Side-chain swaps in a minibinder against a MarR family regulator

The target was a DNA-binding MarR family transcriptional regulator from the Terrabacteria group: MTDATDPTGLVDGLVQLSFRVQAELADVAAEHGLSVVQTRMLGILRDREPLMRELAEHLGLDRSSTSGLVDRAERRGLVRRSPSTRDGRAVQVALTDAGREIARAGEAEIERRVRALTTALDDDGRAELARLAAAVVDEDAPPETHPPRRRARPLDSKNQGPSSTSRRTGAGQASDAG

The starting design was a minibinder of 69 residues: GAKEFIGIMKVLYNAVEDAYFLVDYLKERDKEFGISAEELNKMEKILDKIEAILDKALAEFKEEQKRQQ

In silico complex, binder last:
């Protein structure tokens, strides 16, 4: 009964890994003059041009916080709103050339630093960890932090967590930082 | 040192973003909290100035790092 609730320290492991990864993300973000949330947004936009609503869901933010985040990034020349002719006439958010450059540089730095955290693993171990992490997150499905989870932020390895760089979820529910 | 500086900068950039989120939230809720749109715009402009100061400090830090190798 209670023995089935913590198979081999899973929760502690996830929490500790989350702290270490978030610390690296925050350092890289600061080196580029960005918040962690801005950095996560640029990372999402590197691979896709989501609708504003989809972006909010990926970031775990409400609509006004997401719109404000995009507005500020637009003022800095990192993103822009653009019409989407492929999905009808919806408006999408996309990186500018400058935003792509920062996102590429930041991702490369993050990869280097996070890989350095995993020196005890070989390439097969890292690949398996990546596969398992993807299975937990399920990037192709609605976030589990969708409406039913907006109340609290348990140990979701996002913002407003226990660590220093967490953001409050009142303005936008924390997401899978990291 | 350099590590302490980056540690401070990450705290400041994230604090500024949180303050922006609060301003965004309040702008949508009318004046329920007794803060006018004009006051909220003033707060946003102050945050813009703070961010510019942080950007300048970061740029100067990077320049100093290049000098020291």
């Amino acid at each position: 009964m209670t023995d089935a609730t913590d198979p081999t320290g899973l929760v502690d492991g996830l929490v500790q890994l989350s702290f270490r990864v978030q610390a690296e993300l925050a350092d890289v973000a600061a080196e580029h003059g960005l918040s962690v949330v801005q950095t996560r947004m640029l990372g999402i936009l590197r691979d896709r041009e989501p609708l504003m609503r989809e972006l909010a869901e990926h970031l775990g933010l409400d609509r006004s916080s997401t719109s404000g985040l995009v507005d500020r990034a637009e003022r800095r020349g990192l993103v822009r709103r653009s019409p989407s002719t492929r999905d009808g006439r919806a408006v999408q958010v996309a990186l500018t050339d400058a935003g792509r450059e920062i996102a590429r540089a930041g991702e490369a730095e993050i990869e280097r630093r996070v890989r350095a955290l995993t020196t005890a693993l070989d390439d097969d171990g890292r690949a398996e960890l990546a596969r398992l992490a993807a299975a937990v997150v399920d990037e192709d499905a609605p976030p589990e932090t969708h409406p039913p989870r907006r109340r609290a932020r348990p140990l979701d390895s996002k913002n407003q967590g226990p660590s220093s760089t967490s953001r409050r979820t009142g303005a936008g529910q924390a997401s899978d930082a990291g | 040192g350099a590590k302490e500086f980056i540690g401070i900068m990450k705290v400041l950039y994230n604090a500024v973003e949180d303050a922006y989120f609060l301003v965004d939230y309040l702008k949508e809720r009318d004046k329920e909290f007794g803060i006018s749109a004009e006051e909220l715009n003033k707060m946003e402009k102050i945050l813009d100035k703070i961010e510019a100061i942080l950007d300048k400090a970061l740029a100067e830090f990077k320049e100093e790092q290049k000098r020291q190798q």

The site was largely helical. One end held the target's Ala26 and Ala30 beside the acidic Asp27 and Glu31. In the middle, a loop from Gly33 to Ser35 led into Val36, Val37 and Gln38. Beyond lay Leu61, Asp62, Ser64, Ser65 and Leu69, flanked by the basic Arg72, Arg75 and Arg76. The binder laid its first helix along this surface, with further contacts from its loop and second helix.

All structures and binding effects here were model predictions, and experiments might show something different. Each variant was built on, and compared with, the best design so far, called the parent sequence.

1. The first variant changed isoleucine 6 to valine in the binder's first helix, where Ile6 rested against the target's Asp27 and Glu31. Predicted binding was about the same, and the parent sequence stayed. Valine reached the same residues, which suggested that the extra carbon of isoleucine contributed little.

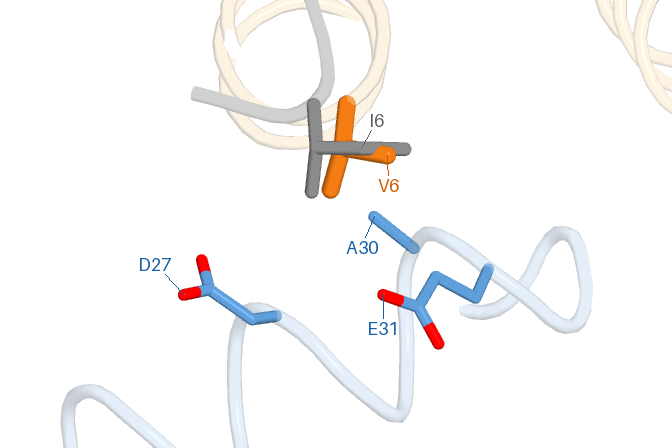
Isoleucine 6 to valine, with the old side chain in gray, the new one in orange, and the target's Asp27, Ala30 and Glu31 in blue. Dashes in these pictures mark polar contacts in a single prediction; the discussion ignores those that don't recur across predictions.

2. Next came glutamate 17 to tyrosine, midway along the first helix. Glu17 lay against the target's Ser35 and Gln38, hydrogen-bonded to both, and formed a salt bridge with Arg72. The variant was a poorer predicted binder and was dropped. It could not be placed reliably on the target, so its contacts were unknown. A bulky, neutral ring was probably a poor substitute for a carboxylate among hydrogen-bond donors and a positive charge.

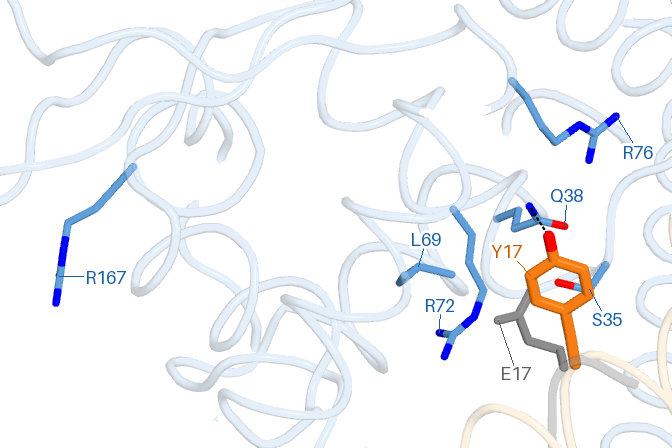
Glutamate 17 to tyrosine, with target residues including Ser35, Gln38, Leu69 and Arg72.

3. This variant took lysine 10 to alanine in the first helix. Lys10 touched the target's Ala26 and paired with Asp27 in a salt bridge. The swap was expected to help greatly, and it entered the parent sequence. Alanine kept the Ala26 contact and gave up the charge pair. A plausible reading was that a small, helix-favoring residue fitted this spot better than a long, flexible one, and that the salt bridge had been worth little.

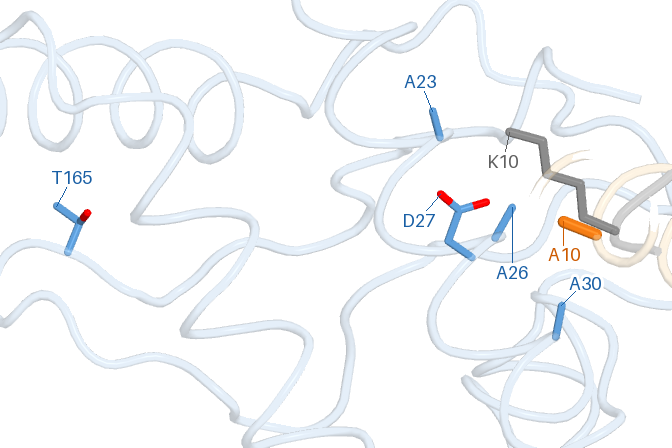
Lysine 10 to alanine, with target residues including Ala23, Ala26, Asp27 and Ala30.

4. Two swaps came together: aspartate 24 to serine in the first helix and glutamate 51 to phenylalanine in the second. Asp24 touched the target's Ser65 and formed a salt bridge with Arg72, while Glu51 formed one with Arg76. The result was a far poorer predicted binder and was not kept. Ser24 only grazed the target's Asp62, Ser64 and Ser65, and Phe51 leaned on Arg72. The binder shifted, and its Glu28 left Ser64. Removing acidic partners from the arginines may have been the cost, though neither swap was tested alone.

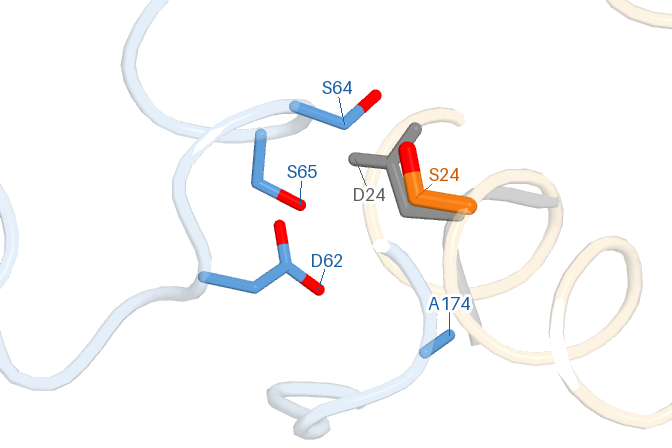
Aspartate 24 to serine near the target's Asp62, Ser64 and Ser65, with the old binder laid onto the new pose.

5. Another pair, both in the first helix, was asparagine 14 to isoleucine and glutamate 17 to aspartate. Asn14 hydrogen-bonded to the backbone of the target's Val36, and Glu17 engaged Ser35, Gln38 and Arg72. Together the swaps were expected to hurt, and both were discarded. Asp17 preserved the glutamate's contacts, whereas Ile14 touched Val36 without a hydrogen bond. That missing bond was a likely cause, but the shorter reach of aspartate could also have mattered.

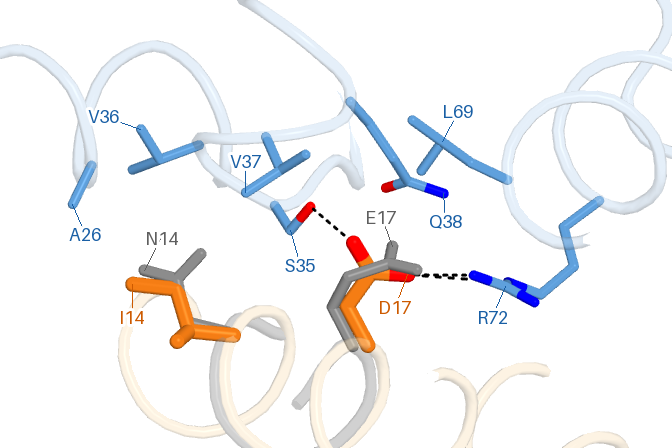
Asparagine 14 to isoleucine and glutamate 17 to aspartate, with target residues including Ser35, Val36, Gln38 and Arg72.

6. Phenylalanine 21 to threonine replaced a ring on the first helix that sat against the target's Val37, Leu61, Ser65 and Leu69. The prediction hardly moved, so Phe21 stayed. Thr21 lost that packing but made a backbone hydrogen bond to Ser65. Elsewhere, the binder's Arg29 gained a salt bridge with the target's Asp62, and its Glu17 lost the hydrogen bond to Ser35. Gains and losses may have roughly cancelled.

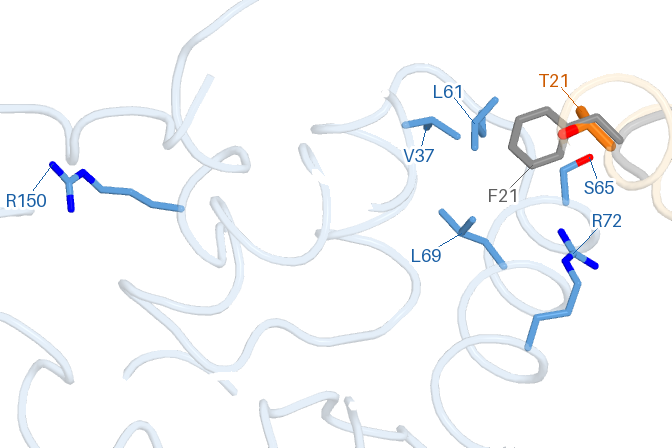
Phenylalanine 21 to threonine, with target residues including Val37, Leu61, Ser65 and Leu69.

7. Methionine 9 to arginine altered a first-helix residue that only brushed the target's Ala30. This swap was expected to hurt badly and was set aside. Arginine brushed Ala30 just as lightly, so the contacts did not explain the drop.

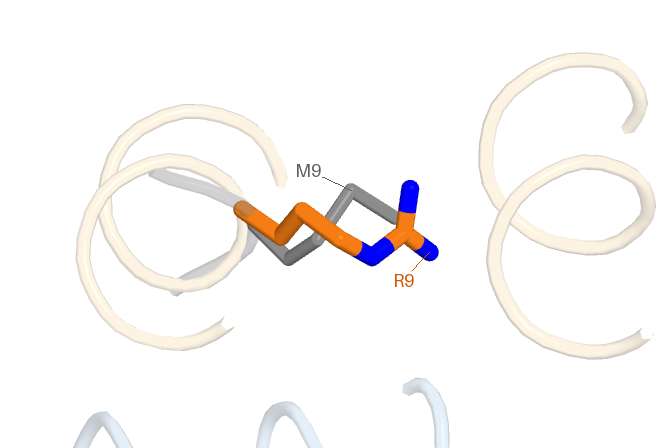
Methionine 9 to arginine, with the old binder laid onto the new pose and no target residue close enough to draw.

8. One turn along the helix came tyrosine 13 to glutamine. Tyr13 lay across the target's Ala30, Gly33 and Leu34. The variant was a poorer predicted binder, and tyrosine remained. Gln13 still reached Gly33 and Leu34 but no longer Ala30. A flexible polar chain may have covered this patch less well, with no new contact to compensate.

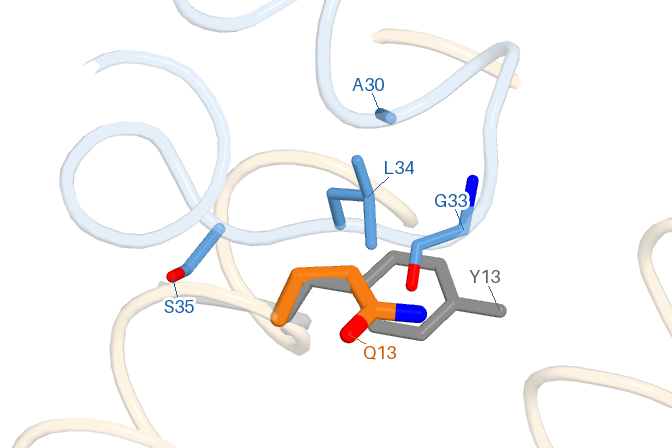
Tyrosine 13 to glutamine, beside the target's Ala30, Gly33, Leu34 and Ser35.

9. This variant changed phenylalanine 21 to leucine, again replacing the ring that touched the target's Val37, Leu61, Ser65 and Leu69. It was a better predicted binder and became the parent sequence. Leu21 settled against Ser65 and made a backbone hydrogen bond to it. Threonine had made that bond with no net benefit, so the advantage may have come from combining it with a moderately sized hydrophobic side chain that suits a helix.

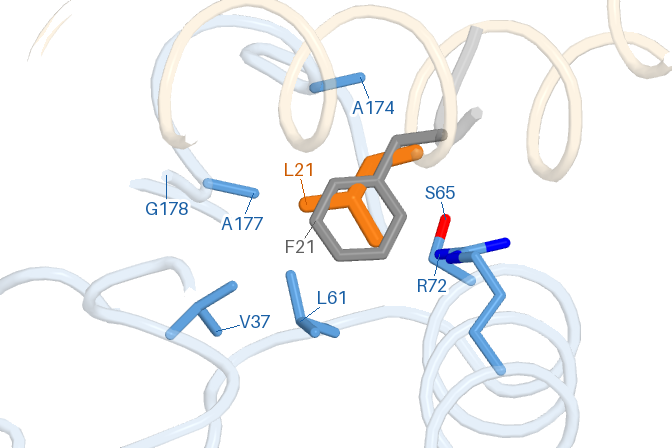
Phenylalanine 21 to leucine, with target residues including Val37, Leu61, Ser65 and Arg72.

10. Leucine 22 to threonine, in the first helix, was combined with glutamate 28 to tyrosine, in the loop. Leu22 had no lasting contact with the target, and Glu28 rested on the target's Ser64. Predicted binding was essentially unchanged, and neither swap was kept. Although the binder shifted, Tyr28 still rested on Ser64 and Thr22 found no steady partner. The ring apparently offered nothing new.

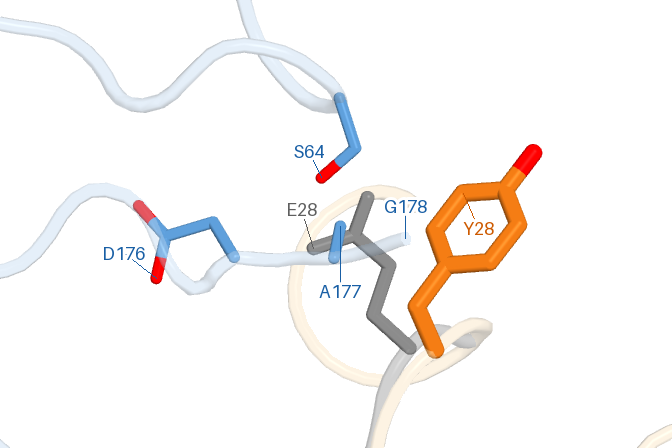
Glutamate 28 to tyrosine, with target residues including Ser64 and the old binder laid onto the new pose.

11. Tyrosine 13 to histidine came with leucine 58 to isoleucine. Tyr13 covered the target's Ala30, Gly33 and Leu34, while Leu58, in the second helix, skimmed the stretch from Ala30 to Gly33. The pair gave a much poorer predicted binder and was dropped. His13 kept Gly33 and Leu34 and hydrogen-bonded to the Gly33 backbone, but lost Ala30. Ile58 skimmed only Ala30 and Glu31, and the binder's Glu17 lost its hydrogen bond to Ser35. The fit around the target's loop may have suffered, though the blame could not be assigned to either swap.

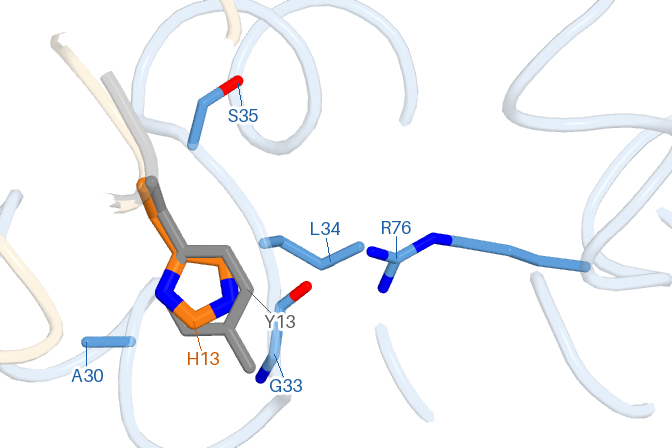
Tyrosine 13 to histidine, with target residues including Ala30, Gly33, Leu34 and Ser35.

12. Tyrosine 13 to threonine replaced the same ring over the target's Ala30, Gly33 and Leu34. It was expected to make little difference, and the parent sequence stood. Thr13 touched Leu34 and Ser35, and the binder's Glu51 gained a salt bridge with the target's Arg75. These gains may have supplied the compensation that glutamine lacked. Neither an aromatic ring nor contact with Ala30 seemed essential here.

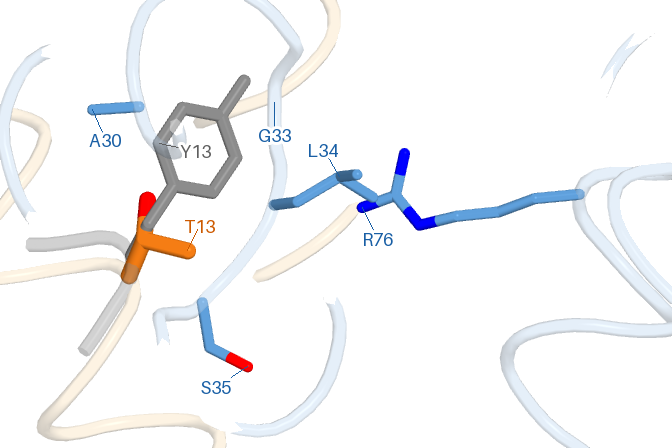
Tyrosine 13 to threonine, with target residues including Ala30, Gly33, Leu34 and Ser35.

13. Leucine 58 to tryptophan changed the second-helix residue that lightly touched the target from Ala30 to Gly33. The swap was expected to hurt greatly and was not carried forward. Trp58 pressed on the target's Glu31 and hydrogen-bonded to its backbone. However, the binder's Lys62 lost its own bond to that backbone, and Glu17 lost its bond to the target's Ser35. The large indole probably made its contact at the expense of the surrounding fit.

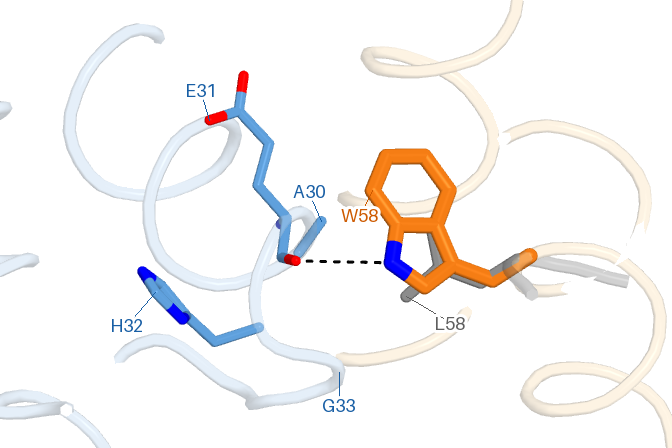
Leucine 58 to tryptophan, beside the target's Ala30, Glu31, His32 and Gly33.

14. Two swaps fell in the binder's loop: glutamate 28 to proline and isoleucine 35 to valine. Glu28 touched the target's Ser64, while Ile35 had no regular partner on the target. The variant was a better predicted binder, and both swaps joined the parent sequence. Pro28 stayed on Ser64, and Val35 still made no steady contact. The binder's Tyr25 now met the target's Asp62, and its Arg29 hydrogen-bonded to Ser64. Proline restricts the backbone and may have positioned these neighbors, although its effect was not separated from that of valine.

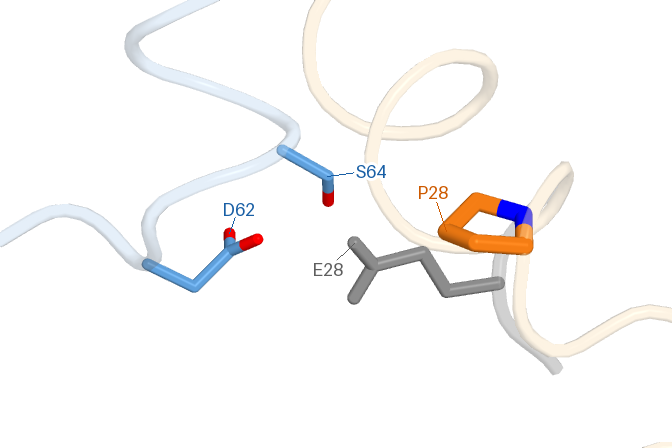
Glutamate 28 to proline, beside the target's Asp62 and Ser64.

15. Aspartate 30 to glutamine removed a charge from a loop position with no persistent target contact. Predicted binding stayed level, and Asp30 was retained. Gln30 found no partner either, and the binder's Arg29 lost its hydrogen bond to the target's Ser64. That bond alone was therefore unlikely to explain the previous gain.

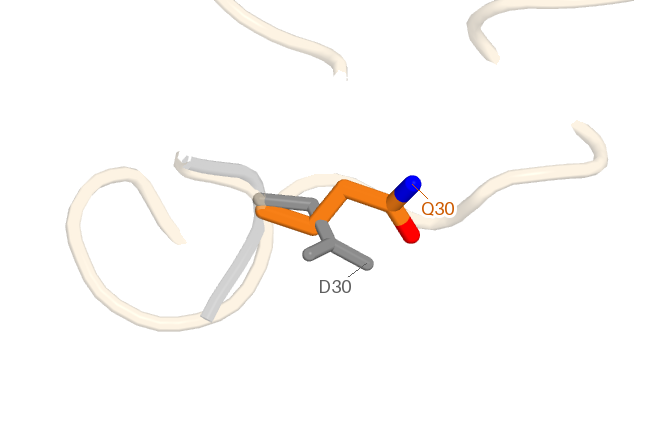
Aspartate 30 to glutamine, with no target residue close enough to draw.

16. In the second helix, aspartate 55 to asparagine neutralized a residue that just reached the target's Gly33. The variant was a comparable predicted binder and was not adopted. Asn55 made the same faint contact, suggesting that the charge mattered little.

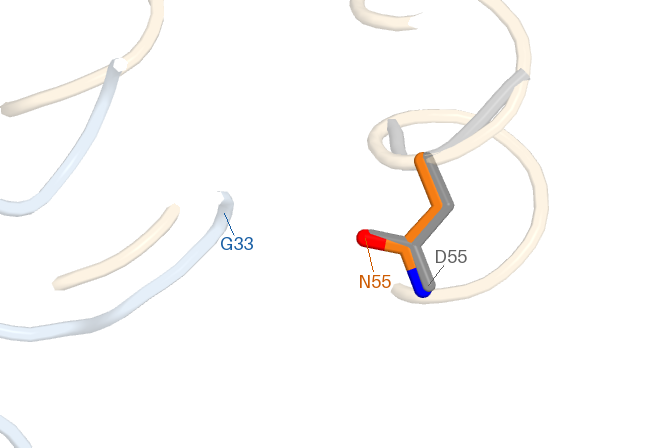
Aspartate 55 to asparagine, beside the target's Gly33.

17. Asparagine 41 to aspartate added a charge to the second helix, where Asn41 had no stable contact with the target. The swap was expected neither to help nor to hurt, and Asn41 stayed. Asp41 was likewise unengaged, probably too far from the interface to matter.

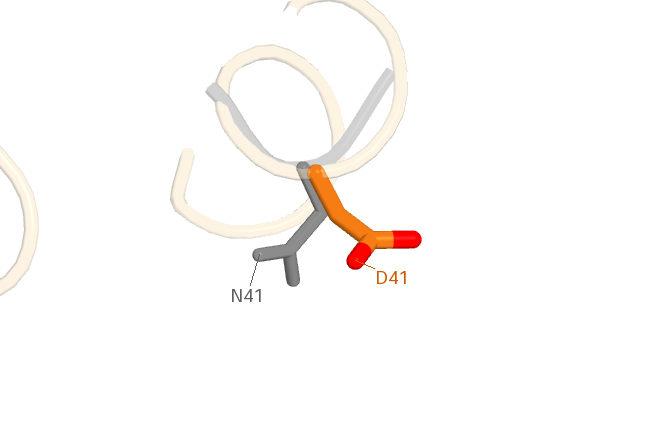
Asparagine 41 to aspartate, with no target residue near enough to show.

18. Methionine 9 to leucine returned to the first-helix position that grazed the target's Ala30. Predicted binding was much the same, and methionine remained. Leu9 grazed Ala30 too. Set beside the arginine variant, this hinted that the position tolerated a hydrophobic residue better than a positive one, for reasons the contacts did not reveal.

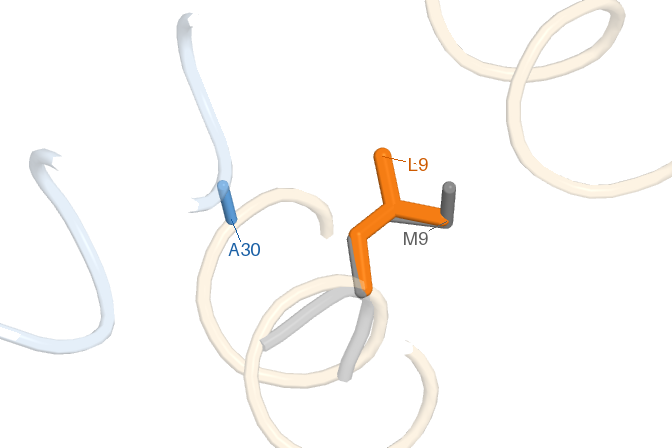
Methionine 9 to leucine, beside the target's Ala30.

The best design overall was variant 14: GAKEFIGIMAVLYNAVEDAYLLVDYLKPRDKEFGVSAEELNKMEKILDKIEAILDKALAEFKEEQKRQQ

It carried lysine 10 to alanine, phenylalanine 21 to leucine, glutamate 28 to proline and isoleucine 35 to valine. It was a far better predicted binder than the starting design, and its interface was modelled with confidence.

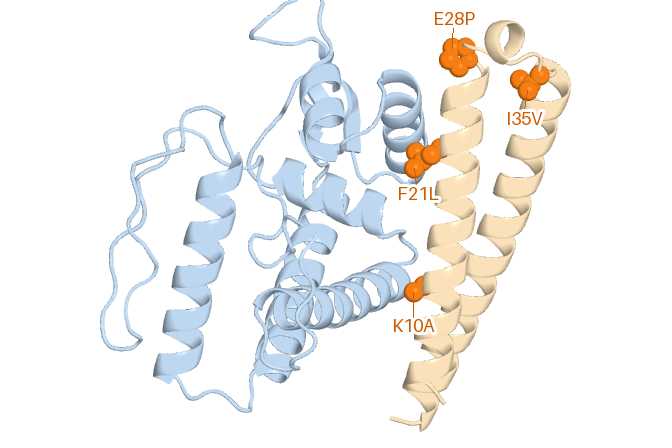
The whole final complex, with the target in pale blue, the binder in pale orange, and side chains that differ from the start as orange spheres.

The predictions favored an interface carried by the binder's first helix, with compact nonpolar side chains at two places. Alanine at position 10, against the target's Ala26, gave the largest gain. Leucine was preferred at position 21, where it finally lay against the target's Leu61 and Ser65. Isoleucine or valine served at position 6, and tyrosine or threonine at position 13.

The favored design also kept its polar contacts. The binder's Asn14 bonded to the backbone of the target's Val36, its Glu17 to Ser35, and its Lys62 to the backbone of Glu31. The acidic Glu17 and Asp24 both paired with the target's Arg72, while the binder's Lys3 and Arg29 paired with the target's Asp27 and Asp62, respectively. In the binder's loop, Pro28 and Val35 were favored as a pair.

The predictions argued against arginine at binder position 9, glutamine at 13, tyrosine at 17 and tryptophan at 58. They also disfavored Ser24 with Phe51, Ile14 with Asp17, and His13 with Ile58. Overall, they favored modest side chains that fitted the surface and preserved the polar network, and a new contact was no guarantee of a better predicted binder.